# Side-chain changes in a minibinder against a Bacillaceae phage-related protein

The binder covers a surface of strands and an adjoining loop on a phage-related protein from Bacillaceae, where a tryptophan lies among basic and polar side chains. Two helices of the 76-residue minibinder face this patch.

Target sequence: MPMKIAKLNKRITFQRKTRVQDNEGNWVEGYEDAFTVWGAIEGGGSMRNPEVTIAGALGIRAPRKITIRANKQLSHDMRAICDGRIFNVLDFSYAKNSKSYIEIICDEVGING

Starting binder: NPEYEGLSEAARDEVDDILDQLRDIIADFRKPGAKSEAELRDARRIIREAMRAARRLRSPTLMRLARQALRVVDAQ

Computed backbone of the complex, before any changes:
Amino acid sequence: MPMKIAKLNKRITFQRKTRVQDNEGNWVEGYEDAFTVWGAIEGGGSMRNPEVTIAGALGIRAPRKITIRANKQLSHDMRAICDGRIFNVLDFSYAKNSKSYIEIICDEVGING
Amino acid sequence: NPEYEGLSEAARDEVDDILDQLRDIIADFRKPGAKSEAELRDARRIIREAMRAARRLRSPTLMRLARQALRVVDAQ
């Protein structure tokens, strides 16, 4: 499987959960930027398996795979932002043949409306 | 590394990621073989974004490598 450099062609910002005060003094969940890297986003209609494609198109579950270079700050409480799209990180692991890359399993927010 | 001493952890990660991306573009484009029009467009876009980041982050090393990458890609 070729991981060509041009395939990491999306600019992706990862955010971690934090607590912030709103205008009324209440502590609420927020997000802060952690790091920004080049990555690839795959999933949904990119697979030739009809069952996966149908589930993604119907928005029942919107699975995406994000591939980035290994990054020590990545954690399971993060979300990814790219071009206004939001992806909740579900799990991640090093790519099978390289400790230089991490594959991240995400669920895209707002698709299954 | 002196360029990193004034940078936040996030900025250091951004610099390292862009350097790695630029090095990989250079290595790929030095191999023999034609590149598709889409590959050329993506490489040039990434290099231009790297140049913008180099200016924002005040990184001469990023700028020099981005210019080298552009020369390699444009020699196609």

All structures and binding effects here are computed, and however plausible, none has been measured. Each round is compared with the baseline, the best design up to that point. Changed residues belong to the binder, and their contact partners to the target.

## Round 1: D13Q, Q21I, D42Q

On helix 1, Asp13 hydrogen-bonds to target Gln73, while Gln21 lies against Ile5, Trp38 and Arg69 and hydrogen-bonds to Arg69 and the Leu8 backbone. On helix 2, Asp42 hydrogen-bonds to target Asn9. Replacing all three gives a large predicted loss, with no reliable pose. Isoleucine cannot make glutamine's side-chain hydrogen bonds, which may contribute.

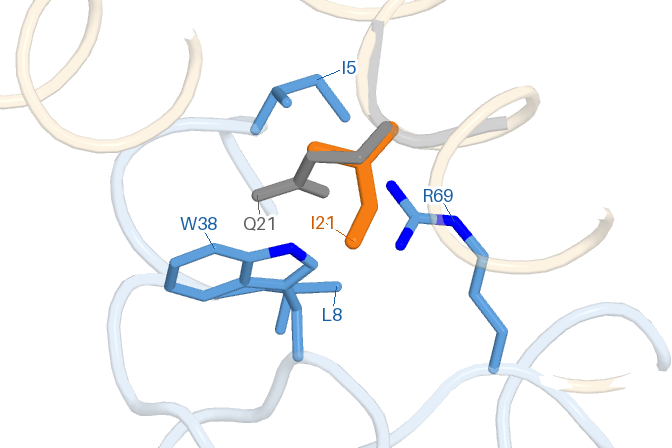
Q21I overlaid on the baseline pose, with the old side chain gray, the new one orange, and target Ile5, Leu8, Trp38 and Arg69 blue. Only one of the repeated predictions is pictured each time, with dashes for its possible hydrogen bonds; only those that persist from model to model count as bonds in the text.

## Round 2: D42S, I46V

Asp42 bonds to target Asn9, and Ile46, one turn along helix 2, rests on Trp38. Predicted affinity decreases sharply, and the binder's placement becomes uncertain. The shorter side chains may fail to reach their partners.

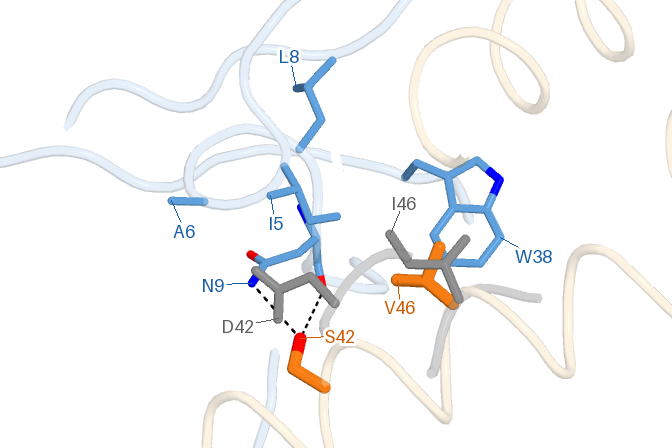
I46V and D42S beside target Asn9 and Trp38.

## Round 3: I18A, I46N

Ile18 on helix 1 grazes target Arg11 and Trp38, while Ile46 packs against that tryptophan. The variant is much less likely to bind, by the model. No dependable pose emerges, so lost hydrophobic contact is only a tentative explanation.

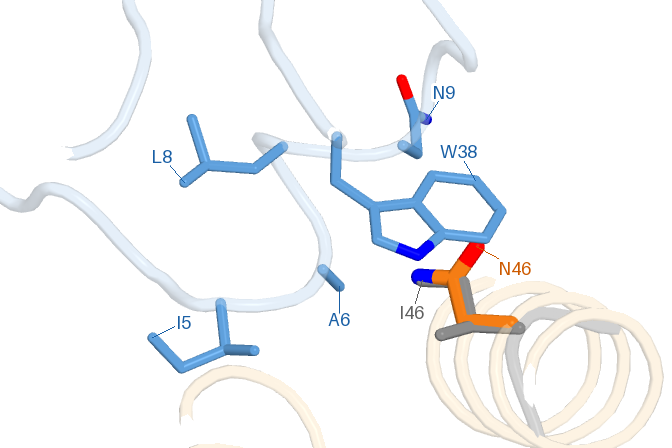
I46N overlaid on the baseline pose, near target Asn9 and Trp38.

## Round 4: E14G, I25W, D42E

Glu14 forms a salt bridge with target Arg11, Ile25 touches Ile5, and Asp42 bonds to Asn9. The modelled interface deteriorates severely, leaving contacts unresolved. Glycine may destabilize helix 1, and either larger side chain may fit poorly.

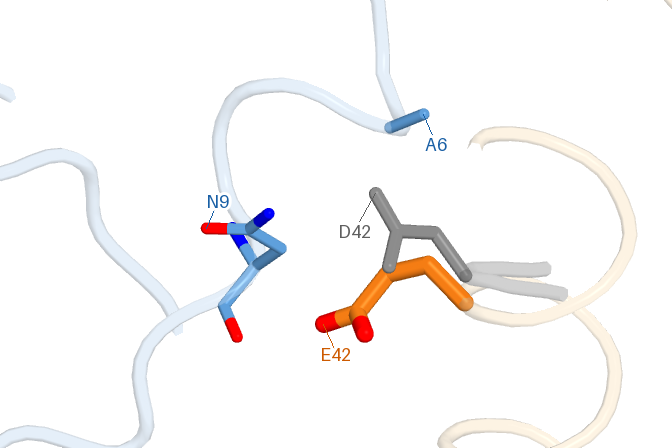
D42E overlaid on the baseline pose, near target Ala6 and Asn9.

## Round 5: I18A, D20A, I46N

Ile18 skims target Arg11 and Trp38, Asp20 on helix 1 lies against Arg69, and Ile46 contacts Trp38. The result is a large predicted gain, and all three changes enter the baseline.

Ala18 now packs against target Trp38, as does binder Ala50, and Ala20 keeps the Arg69 contact. Asn46 touches Asn9 and Trp38 and hydrogen-bonds to the latter. Binder Gln21 and Ile25 lose contact with target Ile5.

Only D20A separates this variant from round 3, so it is decisive in this background. The contacts do not show why, though alanine may stabilize the helix or relieve repulsion among binder Asp17, Asp20 and Asp24.

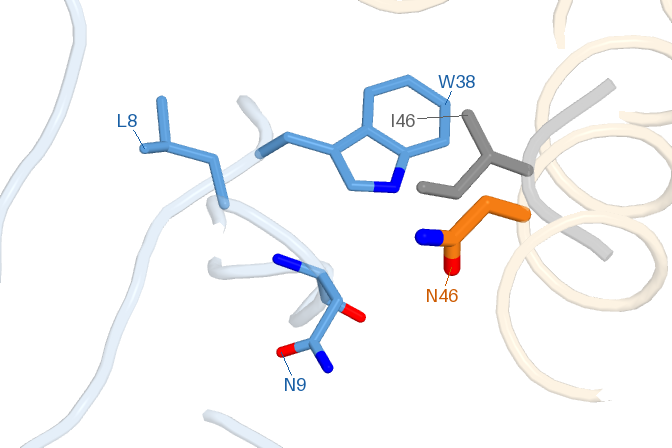
I46N with target Leu8, Asn9 and Trp38.

## Round 6: D13Q, A20Q, N46H

Asp13 bonds to target Gln73, Ala20 touches Arg69, and Asn46 engages Asn9 and Trp38. Predicted affinity decreases steeply, and the binder has no well-defined placement. Histidine may not reproduce asparagine's hydrogen-bond geometry, although either glutamine could also be responsible.

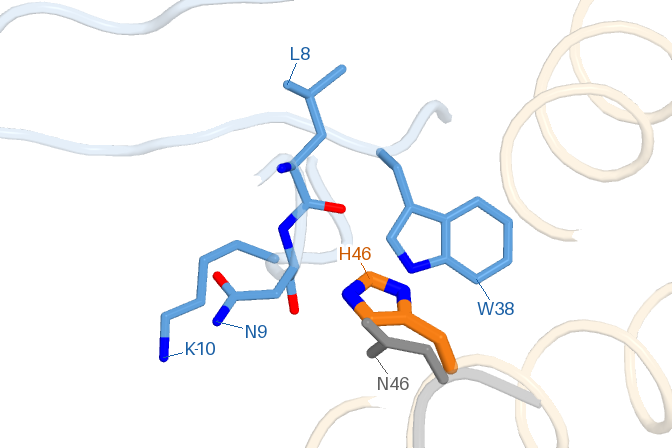
N46H overlaid on the baseline pose, near target Asn9 and Trp38.

## Round 7: D28F, D42E, E49D

Asp28 on helix 1 brushes target Lys7. On helix 2, Asp42 bonds to Asn9 and Glu49 rests on Trp38. A large predicted loss follows, without a trustworthy pose. Both helix 2 changes preserve charge, so altered reach or the bulky new phenylalanine may be the cause.

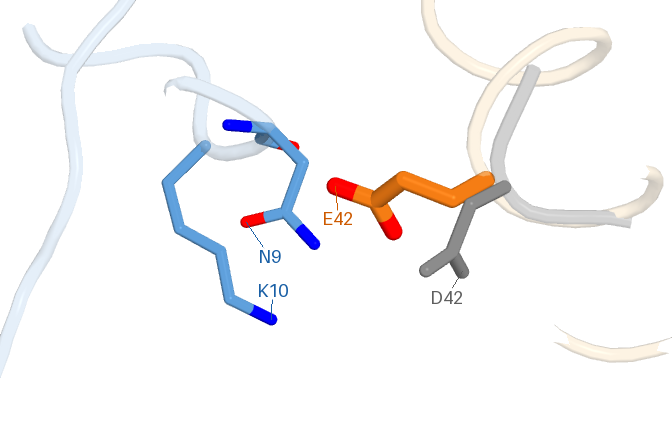
D42E overlaid on the baseline pose, near target Asn9 and Lys10.

## Round 8: D17F, N46W

Asp17 on helix 1 touches target Val37, hydrogen-bonds to the Trp38 backbone and pairs with Arg69. Asn46 contacts Asn9 and bonds to Trp38. By the model, this variant is far less likely to bind, and its position is unclear. The aromatic rings probably sacrifice polar bonds while crowding the site.

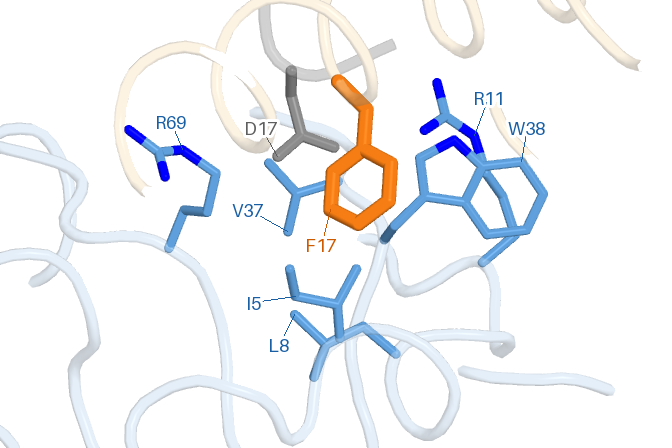
D17F with target Arg11, Val37, Trp38 and Arg69.

## Round 9: D17E, A53I

Asp17 engages target Val37, the Trp38 backbone and Arg69, while Ala53 on helix 2 scarcely reaches Arg11. The modelled interface improves, and both changes join the baseline.

Glu17 retains those aspartate contacts and adds packing against Trp38, which Ile53 also meets. Binder Glu49 gains a salt bridge to target Arg11 as Glu14 loses its own. Binder Arg56 no longer sits near the like-charged Arg11, and Ala50 loses its packing on Trp38. Better coverage of the tryptophan and less repulsion may explain the gain, but neither change is tested alone.

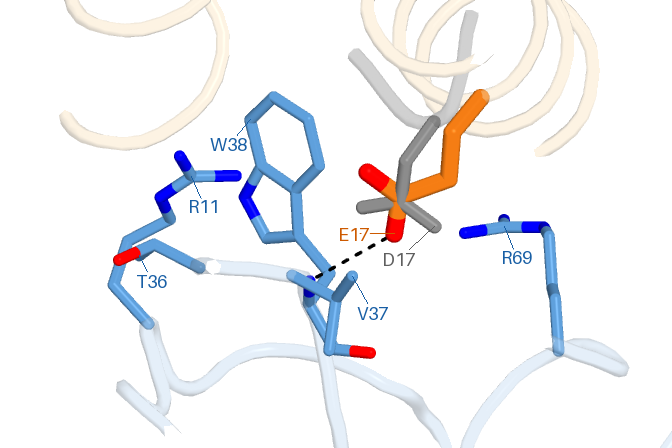
D17E with target Val37, Trp38 and Arg69.

## Round 10: E49T, R56K

Glu49 packs against target Arg11 and Trp38 and forms a salt bridge with the former, whereas Arg56 has no persistent partner. Predicted affinity is essentially unchanged, and the baseline stays. Thr49 keeps both packing contacts, Lys56 remains free, and binder Asp42 loses its bond to Asn9. That bond and the salt bridge appear dispensable here.

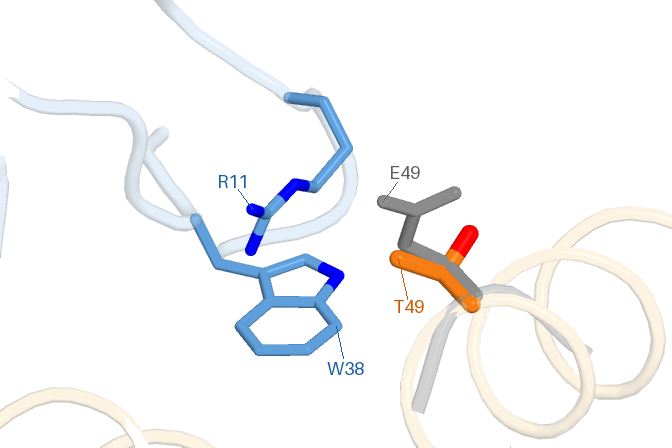
E49T with target Arg11 and Trp38.

## Round 11: Q21D, N46I, R52S

Gln21 bonds to target Arg69 and the Leu8 backbone, and Asn46 to Trp38 and the Asn9 backbone. Arg52 on helix 2 makes no lasting contact. The modelled interface deteriorates greatly, with no settled pose. Aspartate may be too short, and isoleucine, although the starting residue at 46, cannot supply asparagine's hydrogen bonds.

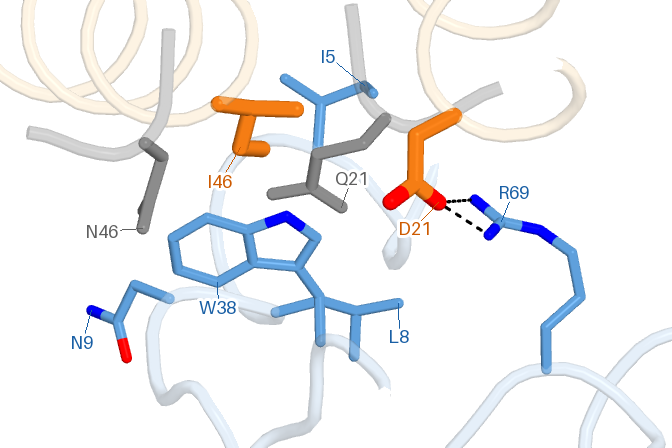
Q21D and N46I with target Leu8, Asn9, Trp38 and Arg69.

## Round 12: A18K, K31D, E39Q

Ala18 sits against target Trp38, Lys31 in a binder loop has no regular partner, and Glu39 on helix 2 pairs with Lys7. The predicted loss is large, and new contacts cannot be assigned. Lysine may crowd the tryptophan, while glutamine lacks the charge for a salt bridge.

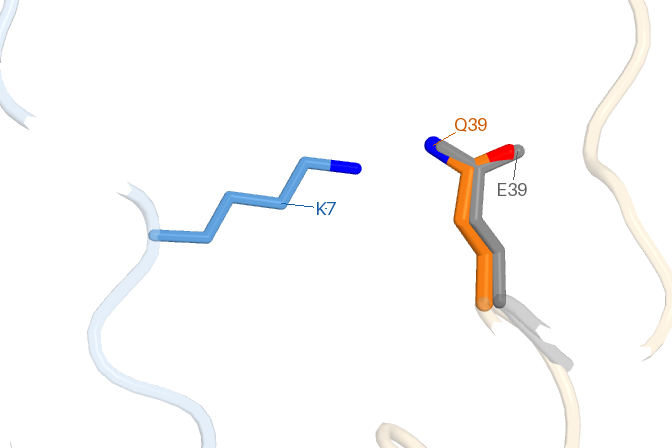
E39Q overlaid on the baseline pose, near target Lys7.

## Round 13: E17L, A50L

Glu17 touches target Val37 and bonds to Arg69 and the Trp38 backbone, while Ala50 on helix 2 only grazes Trp38. Predicted affinity decreases markedly, and the pose is unreliable. Losing the carboxylate's bonds is a plausible cause, as is added bulk at 50.

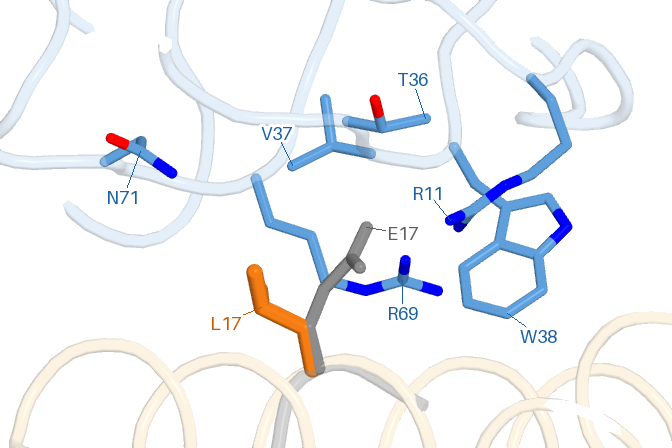
E17L overlaid on the baseline pose, near target Val37, Trp38 and Arg69.

## Round 14: E17I, A20R, I53E

Glu17 pairs with target Arg69, Ala20 lies against that arginine, and Ile53 covers Trp38. Binding becomes much less likely, by the model, with no clear arrangement. Possible reasons include the lost salt bridge, a positive charge beside Arg69 and poorer hydrophobic packing.

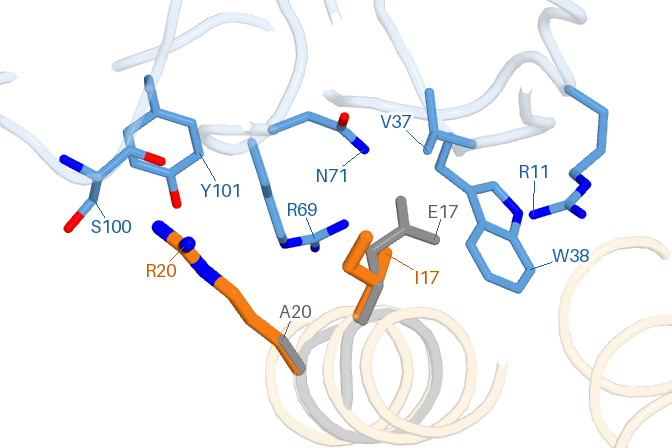
E17I and A20R overlaid on the baseline pose, near target Trp38, Arg69 and Tyr101.

## Round 15: E17D, Q21D, D28E

Glu17 and Gln21 both contact target Trp38 and Arg69, and in this baseline Asp28 forms a salt bridge with Lys7. The changes bring a large predicted loss and an uncertain pose. Earlier baselines accommodate Asp17, so suspicion falls more on Q21D, also present in round 11, though it is never isolated.

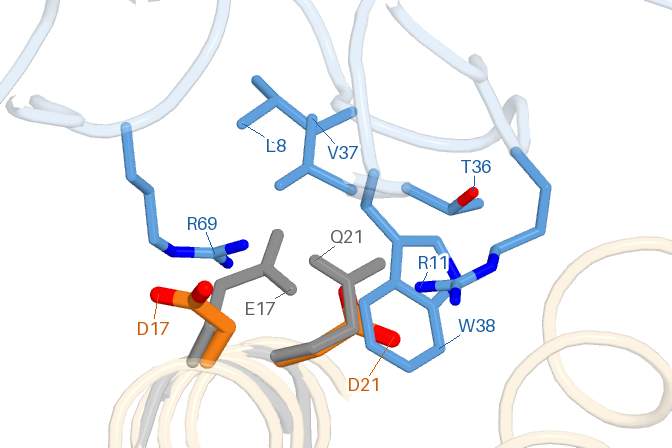
E17D and Q21D overlaid on the baseline pose, near target Leu8, Trp38 and Arg69.

## Round 16: A20Y, Q21F, N46T

Ala20 touches target Arg69, while Gln21 and Asn46 pack against Trp38 and bond to the target loop's backbone. The modelled interface deteriorates sharply, and no placement is convincing. The rings may be too bulky, and threonine too short to link Asn9 and Trp38.

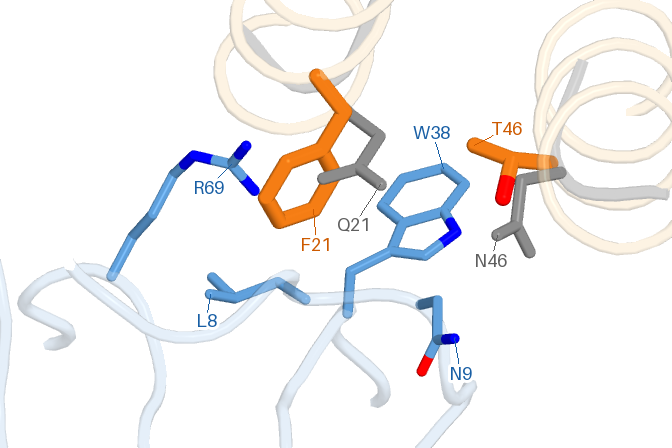
Q21F and N46T overlaid on the baseline pose, near target Leu8, Asn9, Trp38 and Arg69.

## Round 17: D28N, R45K

Asp28 pairs with target Lys7, and Arg45 on helix 2 lightly touches Asn9. Predicted affinity holds about level, and the baseline is retained. Asn28 only brushes Lys7, Lys45 has no stable partner, and binder Asp42 again loses its bond to Asn9. These contacts seem to contribute little.

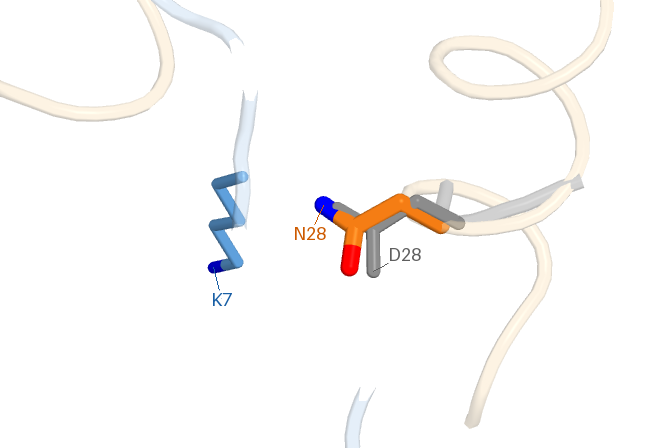
D28N with target Lys7.

## The resulting design: D17E, I18A, D20A, I46N, A53I

The round 9 design ranks best overall, with a confidently modelled interface and a large predicted gain over the start.

Final binder: NPEYEGLSEAARDEVDEALAQLRDIIADFRKPGAKSEAELRDARRNIREAMRIARRLRSPTLMRLARQALRVVDAQ

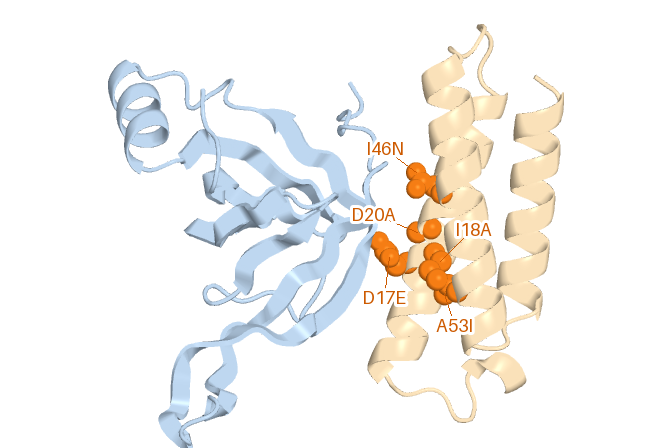
The final complex, with the target pale blue, the binder pale orange and side chains that differ from the start as orange spheres.

The predictions favor a binder that surrounds target Trp38 and hydrogen-bonds to the nearby backbone. On helix 1, this means a glutamate at 17 to reach Arg69 and the Trp38 backbone, a glutamine at 21 to link Leu8 and Arg69, and small residues at 18 and 20. On helix 2, it means an asparagine at 46 to bridge Asn9 and Trp38, and a hydrophobic side chain at 53.

Binder Asp24 and Glu39 complement target Arg69 and Lys7, though their individual worth is untested, while the salt bridges from binder positions 28 and 49 appear optional. Because the changes come in groups, most single-position preferences remain inferences. On that evidence, the predictions disfavor bulky residues at 18, 20 or 46, a hydrophobic residue in place of the acid at 17, and removal of the amides at 21 and 46.